Designing a small helical binder for ribosomal protein bL12

The starting design is an 86-residue helical minibinder with no convincingly modelled position on its target, a Corynebacterium protein containing the C-terminal domain of large ribosomal subunit protein bL12.

Target: MFGKNDAEIQSLKLRISALEETAARQQQLIDQLLQATELQPSIPRSLMPRTSALHPEVLALLNDGKEIAAIKRHREITGAGLKEAKDAIDREKSQRGR

Starting design: SKYLYMLQFLQQLKQFIKQNEQQLLQQAVQEMKQAESEYEQKMVVISLLIKVMEKHPQLEQQIDEVATENFDDVIEEMKEWIKQQQ

Modelled complex:
């Protein structure tokens, strides 16, 4: 028969396991962020490498000056949020220097 | 229909902006007055939505969902609404 302390120990084990998974995920995200930060701060914006290319259809729309359509198409292809899609389009425009 | 869902959500979003983000709304109104093309008007709408999403992350998923399903209609509805606030 499990006593009161056994139930508390089991609950703590589950909470510790969940915290360990969270900490590992956080550490992985921190490592990824530090790698991105070290690349970005040491490289001028005009010289930063492109980490992901926009789909050719999105690039074609952007090349035609159809930015809203490019944002829409990018979201359709990638499932990106509106903010993420606009940021991706803005990054591509910034890399072009105008 | 998905169109009716869009209208219902946008009605709620419009009221939320009026009640909680009057400064963002007035900025969008001023930008809409200065917009000289339909493209610039649409960008005012997109900018407002992004600013709302930035300040209210809990709304981001619904805004993205509605705008994905009905992008052109969302832009037109919000554009006309901002013009009415002048």

Every structure and outcome here comes from computer prediction, with nothing measured. Each variant is built on the incumbent, the best design so far, and compared with it.

If the M53I variant were built, would it beat the starting design at binding? Most likely, by prediction, and it becomes the incumbent. The binder now settles into a defined position, although Ile53, in its third helix, makes no lasting contact with the target. Replacing flexible methionine with branched isoleucine may help indirectly, through the binder's own packing.

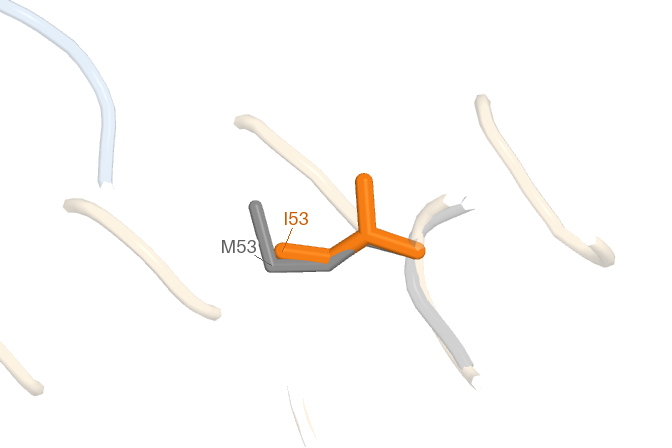
M53I, with no target residue near enough to draw; close-ups show old side chains in gray, new ones in orange and target residues in blue. Dashes in these pictures mark polar contacts in a single prediction; a bond that most other predictions lack is treated as absent in the text.

What is the verdict on I50R? Strongly unfavourable; predicted binding plunges. Ile50, in the third helix, rests against the target's Leu82, Lys83 and Lys86, whereas the arginine variant finds no reliable placement. A positive charge probably suits neither the leucine nor the lysines.

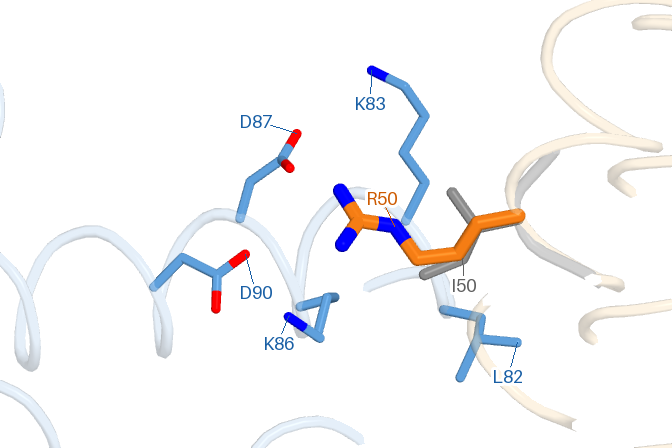
I50R with target Leu82, Lys83 and Lys86.

Is binding worse or better with Q58I? Neither, in the model, so the incumbent stays. This fourth-helix position holds no contact with the target as either residue. The backbone of binder Ala67 gains a hydrogen bond to target Arg75, without evident benefit.

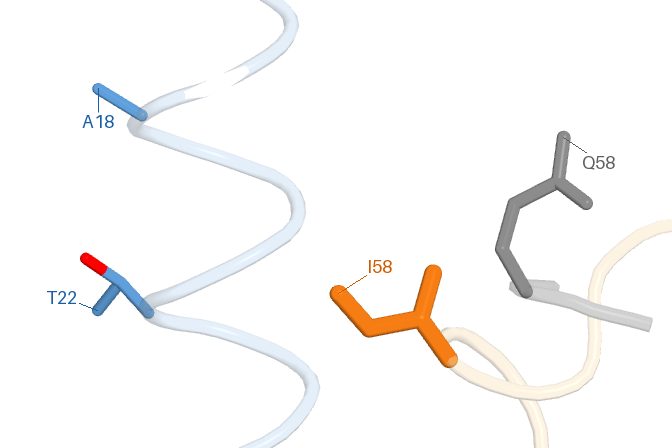
Q58I with target Ala18 and Thr22.

Is D64W tolerated without loss of affinity? No, the predicted loss is large. Asp64, in the fourth helix, forms a salt bridge and a backbone hydrogen bond with target Arg75, lies against Gly81 and hydrogen-bonds to the backbone of Leu82. Bulky, uncharged tryptophan cannot reproduce that network, which probably explains why the docking becomes uncertain.

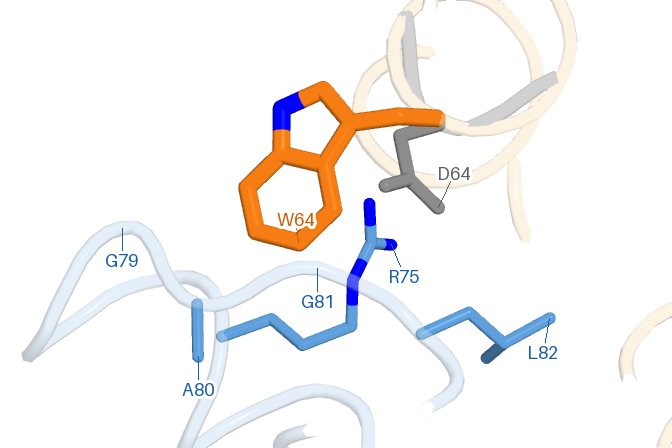
D64W with target Arg75, Gly81 and Leu82.

Does F71Q give the target a stronger partner than the incumbent? No, a much weaker one is predicted. Phe71, in the fifth helix, covers target Ile68 and Lys72; with glutamine, no dependable arrangement emerges. A polar amide is presumably a poor substitute for a broad nonpolar ring.

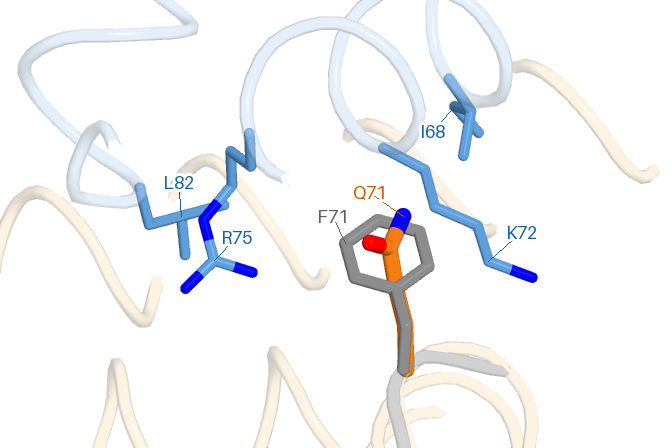
F71Q with target Ile68 and Lys72.

Would a Q15K variant outdo the incumbent? Probably not; they are predicted to be even. Neither side chain at this first-helix position engages the target. The binder shifts and its Met43 leaves target Glu67, at no apparent cost.

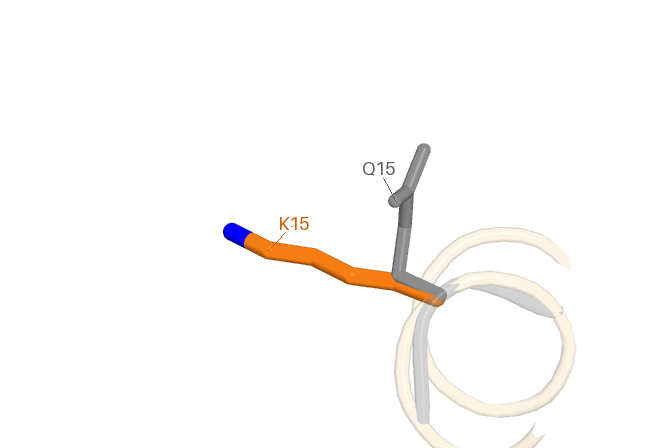
Q15K, with no target residue within drawing range.

How would you judge I50F? Unfavourable; computed binding falls, though less than with arginine. The packing of isoleucine on target Leu82, Lys83 and Lys86 gives way to an uncertain placement. Phenylalanine is also hydrophobic, so size and shape seem to matter here too.

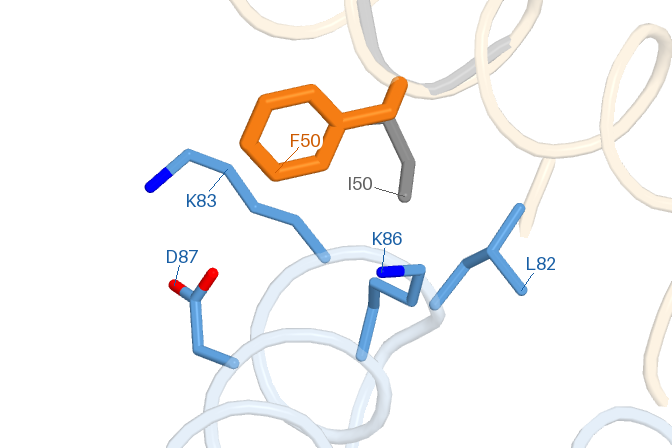
I50F with target Leu82, Lys83 and Lys86.

Does binding get worse or better with K42L+D64K+F71Q? Far worse, in the model, with no settled position for the binder. The edits remove third-helix Lys42 from target Ile68, swap the acid facing Arg75 for a like charge, and take the ring off Ile68 and Lys72. F71Q is very damaging alone, so the shares of the other two are unknown.

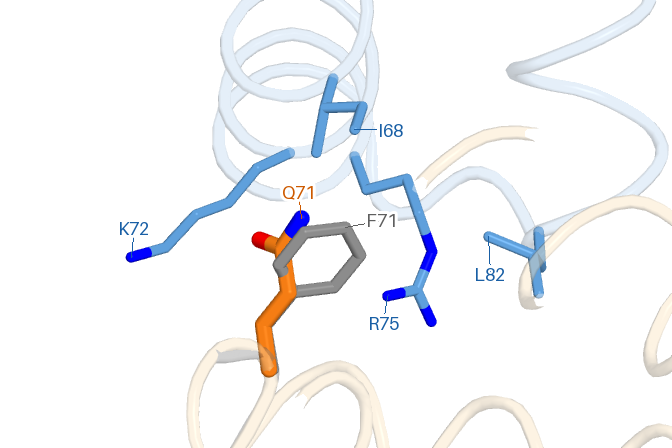
The F71Q edit of this variant, with target Ile68 and Lys72.

Can the binder take E60W and keep its affinity? No, predicted affinity drops sharply. Glu60, in the fourth helix, only grazes target Lys83, yet the tryptophan variant has no reliable placement. So light a contact does not explain the loss, though added bulk or lost charge might.

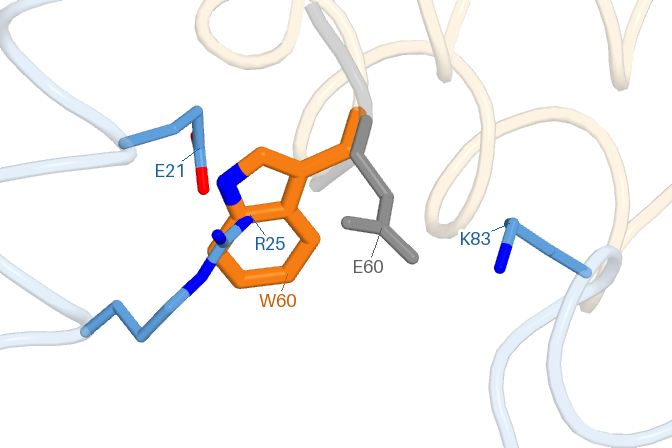
E60W with target Glu21, Arg25 and Lys83.

Could P57E make a stronger partner for the target? No, the model gives an equivalent one. Neither proline nor glutamate at this fourth-helix position keeps hold of the target. The binder moves, and its Met43 again loses Glu67 without a penalty.

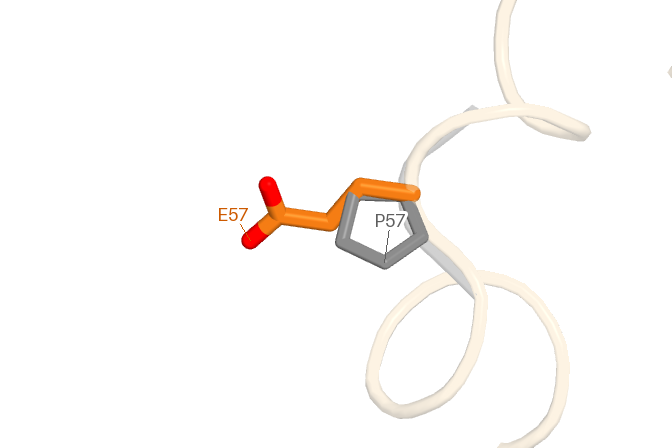
P57E, with no target residue close enough to show.

Assuming E60M were made, would it beat the incumbent? Probably not; it is predicted to fall far short. The light touch of glutamate on target Lys83 again gives way to uncertain docking. Since flexible methionine fares as poorly as tryptophan, the lost negative charge near that lysine is a likelier cause than bulk.

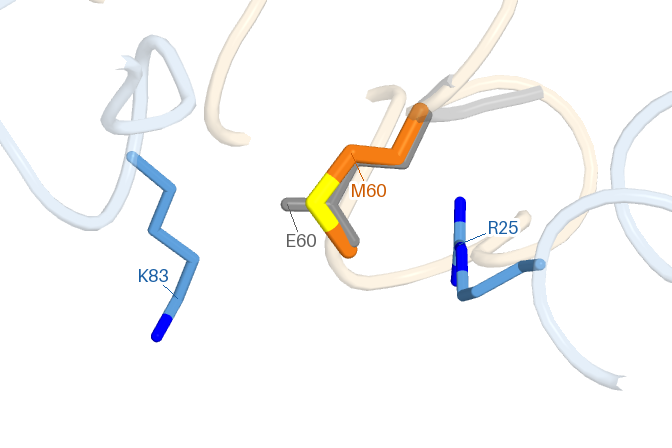
E60M with target Arg25 and Lys83.

What verdict does Q62Y earn? Neutral; predicted binding is flat. Like glutamine, tyrosine at this fourth-helix site finds no stable partner on the target. The binder shifts and its Tyr39 comes off target Lys66, suggesting that this contact is dispensable.

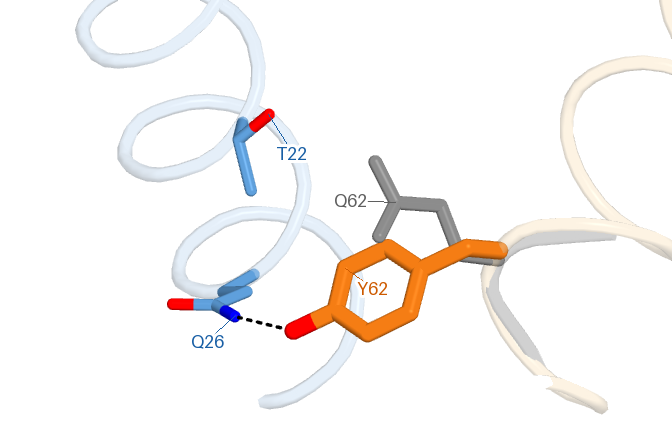
Q62Y with target Thr22 and Gln26.

Is binding better or worse with L13M? Neither, by prediction, so the M53I design remains the incumbent. Leu13, in the first helix, has no regular contact with the target, and the similarly nonpolar methionine merely brushes target Leu14 as the binder shifts.

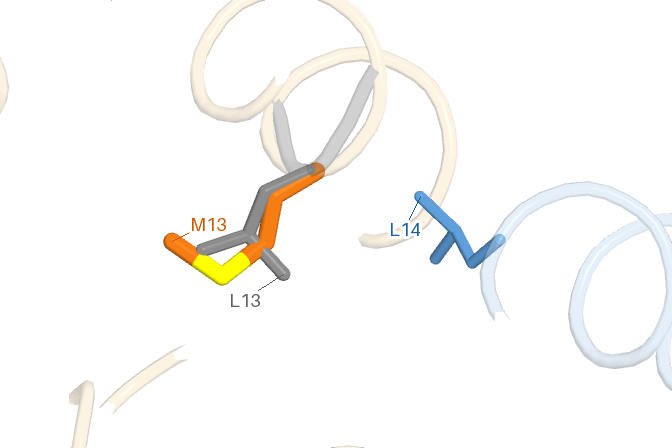
L13M with target Leu14.

Is M43K tolerated without loss of affinity? Yes, predicted affinity even improves, and this is the new incumbent. Met43, in the third helix, touches target Glu67, Ile68 and Lys86. Lysine keeps Glu67 and Ile68 and adds a salt bridge to Glu67, plausibly outweighing the lost Lys86 contact and a nearby like charge on target Lys93. As the binder moves, its Tyr39 gains a hydrogen bond to the backbone of Gly65 and its Ala67 backbone gains one to Arg75, while Asp64 loses its salt bridge.

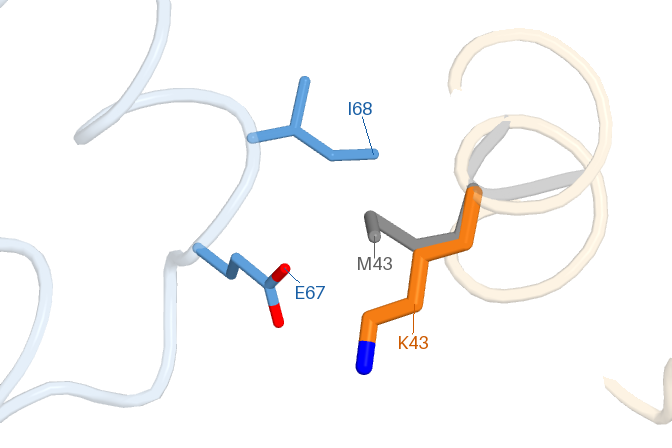
M43K with target Glu67 and Ile68.

Does the target get a stronger partner from Y39E? Yes, a far stronger one in the model, and the edit is kept. Tyr39, in the third helix, lies against target Lys66, Glu67 and Ile68 and hydrogen-bonds to the backbone of Gly65, Glu67 and Ile68. Glutamate gives up the Gly65 bond and the packing on Glu67 but keeps the rest. Its charged carboxylate probably suits the backbone NH groups at this helix start better than a hydroxyl does. The binder also resettles, bringing its Ile46 onto target Leu82 and Lys86.

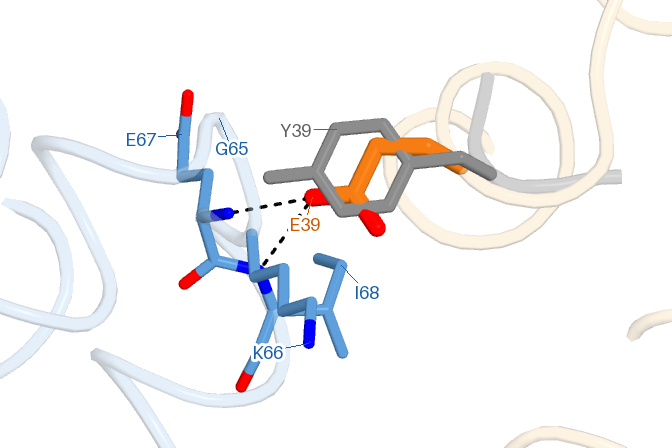
Y39E with target Gly65, Lys66, Glu67 and Ile68.

If built, would I46V+E54D+A67L beat the incumbent? Most likely, the prediction says, and all three edits carry forward. In the third helix, the smaller Val46 keeps target Ile68 and Leu82 but releases Lys86, and Asp54 makes a salt bridge with Lys83 where glutamate only packed. In the fourth, Leu67 trades alanine's backbone hydrogen bond to Arg75 for nonpolar contact with Leu82. The binder shifts and its Asp64 regains the Arg75 salt bridge. No single edit can be credited.

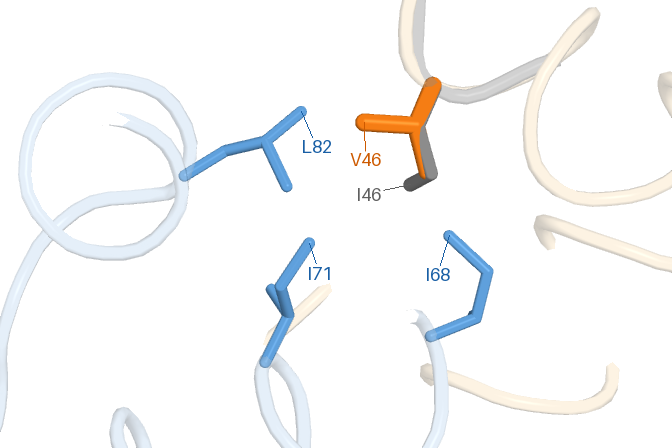
The I46V edit of this variant, with target Ile68, Ile71 and Leu82.

What is your verdict on L13F+E39A+L67I? Unfavourable; predicted binding goes down and the incumbent stands. Phe13 stays off the target, and Ile67 still meets Leu82. Ala39 loses glutamate's hydrogen bonds to the Glu67 and Ile68 backbone and its packing on Lys66, only skimming Ile68, while binder Val46 slips off Leu82. The lost bonds are a plausible cause, but E39A is not tested alone.

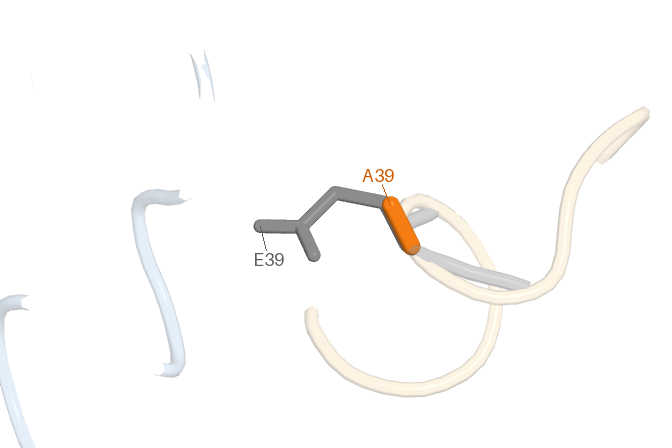
The E39A edit of this variant, with no target residue near enough to draw.

Is binding worse or better with Q12N+F71L+D72S? Much worse, as computed. First-helix position 12 remains out of contact. In the fifth helix, Leu71 keeps target Lys72 but no longer reaches Ile68, and Ser72 scarcely meets Lys72, where aspartate formed a salt bridge. Binder Lys43 also leaves Ile68. Less nonpolar cover and a missing charge pair could both contribute.

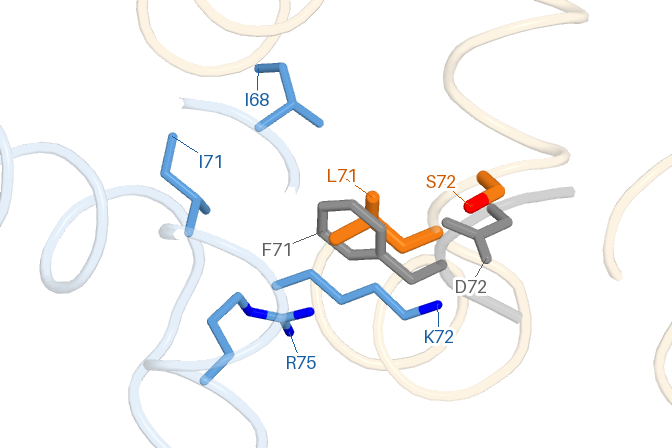
F71L+D72S from this variant, with target Ile68, Ile71, Lys72 and Arg75.

Is L13N tolerated with affinity intact? No, affinity is predicted to fall. The binder shifts, but neither residue holds a target contact, so the contacts offer no explanation. Since methionine is accepted here, polar asparagine may disturb the binder's own hydrophobic packing.

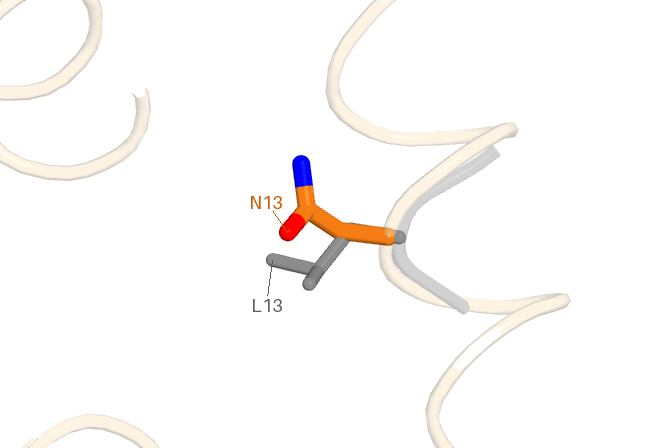
L13N, with no target residue in drawing range.

The best design overall carries Y39E+M43K+I46V+M53I+E54D+A67L. It has a confidently modelled interface and is predicted to bind far better than the start.

Final design: SKYLYMLQFLQQLKQFIKQNEQQLLQQAVQEMKQAESEEEQKKVVVSLLIKVIDKHPQLEQQIDEVLTENFDDVIEEMKEWIKQQQ

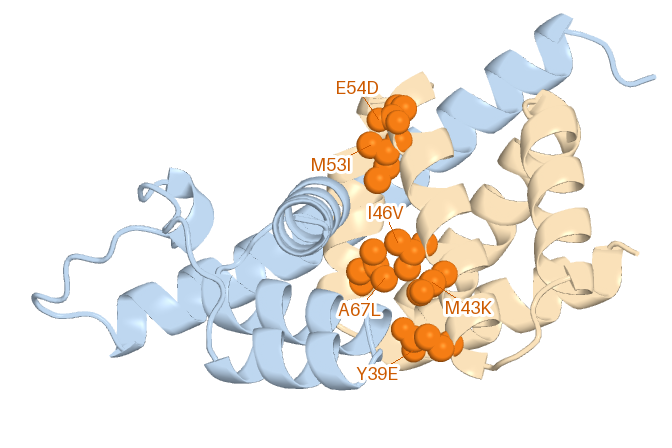
The final complex, with the target pale blue, the binder pale orange and side chains that differ from the start as orange spheres.

The predictions favour nonpolar cover for the target's Ile68 and Leu82. On the binder, that means compact aliphatic residues at 46, 49, 50 and 67 around Leu82, and phenylalanine at 71 over Ile68 and Lys72, with Lys42 also lying against Ile68.

Around this patch they favour matched polar partners: binder Glu39 for the backbone of target Glu67 and Ile68, Lys43 for Glu67, Asp54 for Lys83, Asp64 for Arg75 and the Leu82 backbone, and Asp72 for Lys72. Binder Thr68 also hydrogen-bonds to Arg75. Positions 49 and 68 are never varied, and 42, 46, 54, 67 and 72 change only in combinations, so their preferences are less certain.

The models argue against arginine or phenylalanine at 50, tryptophan at 64, glutamine at 71 and replacing Glu60 with a nonpolar residue. Away from the interface, they favour isoleucine at 53 and a nonpolar residue at 13, while the edits tried at 15, 57, 58 and 62 make little predicted difference.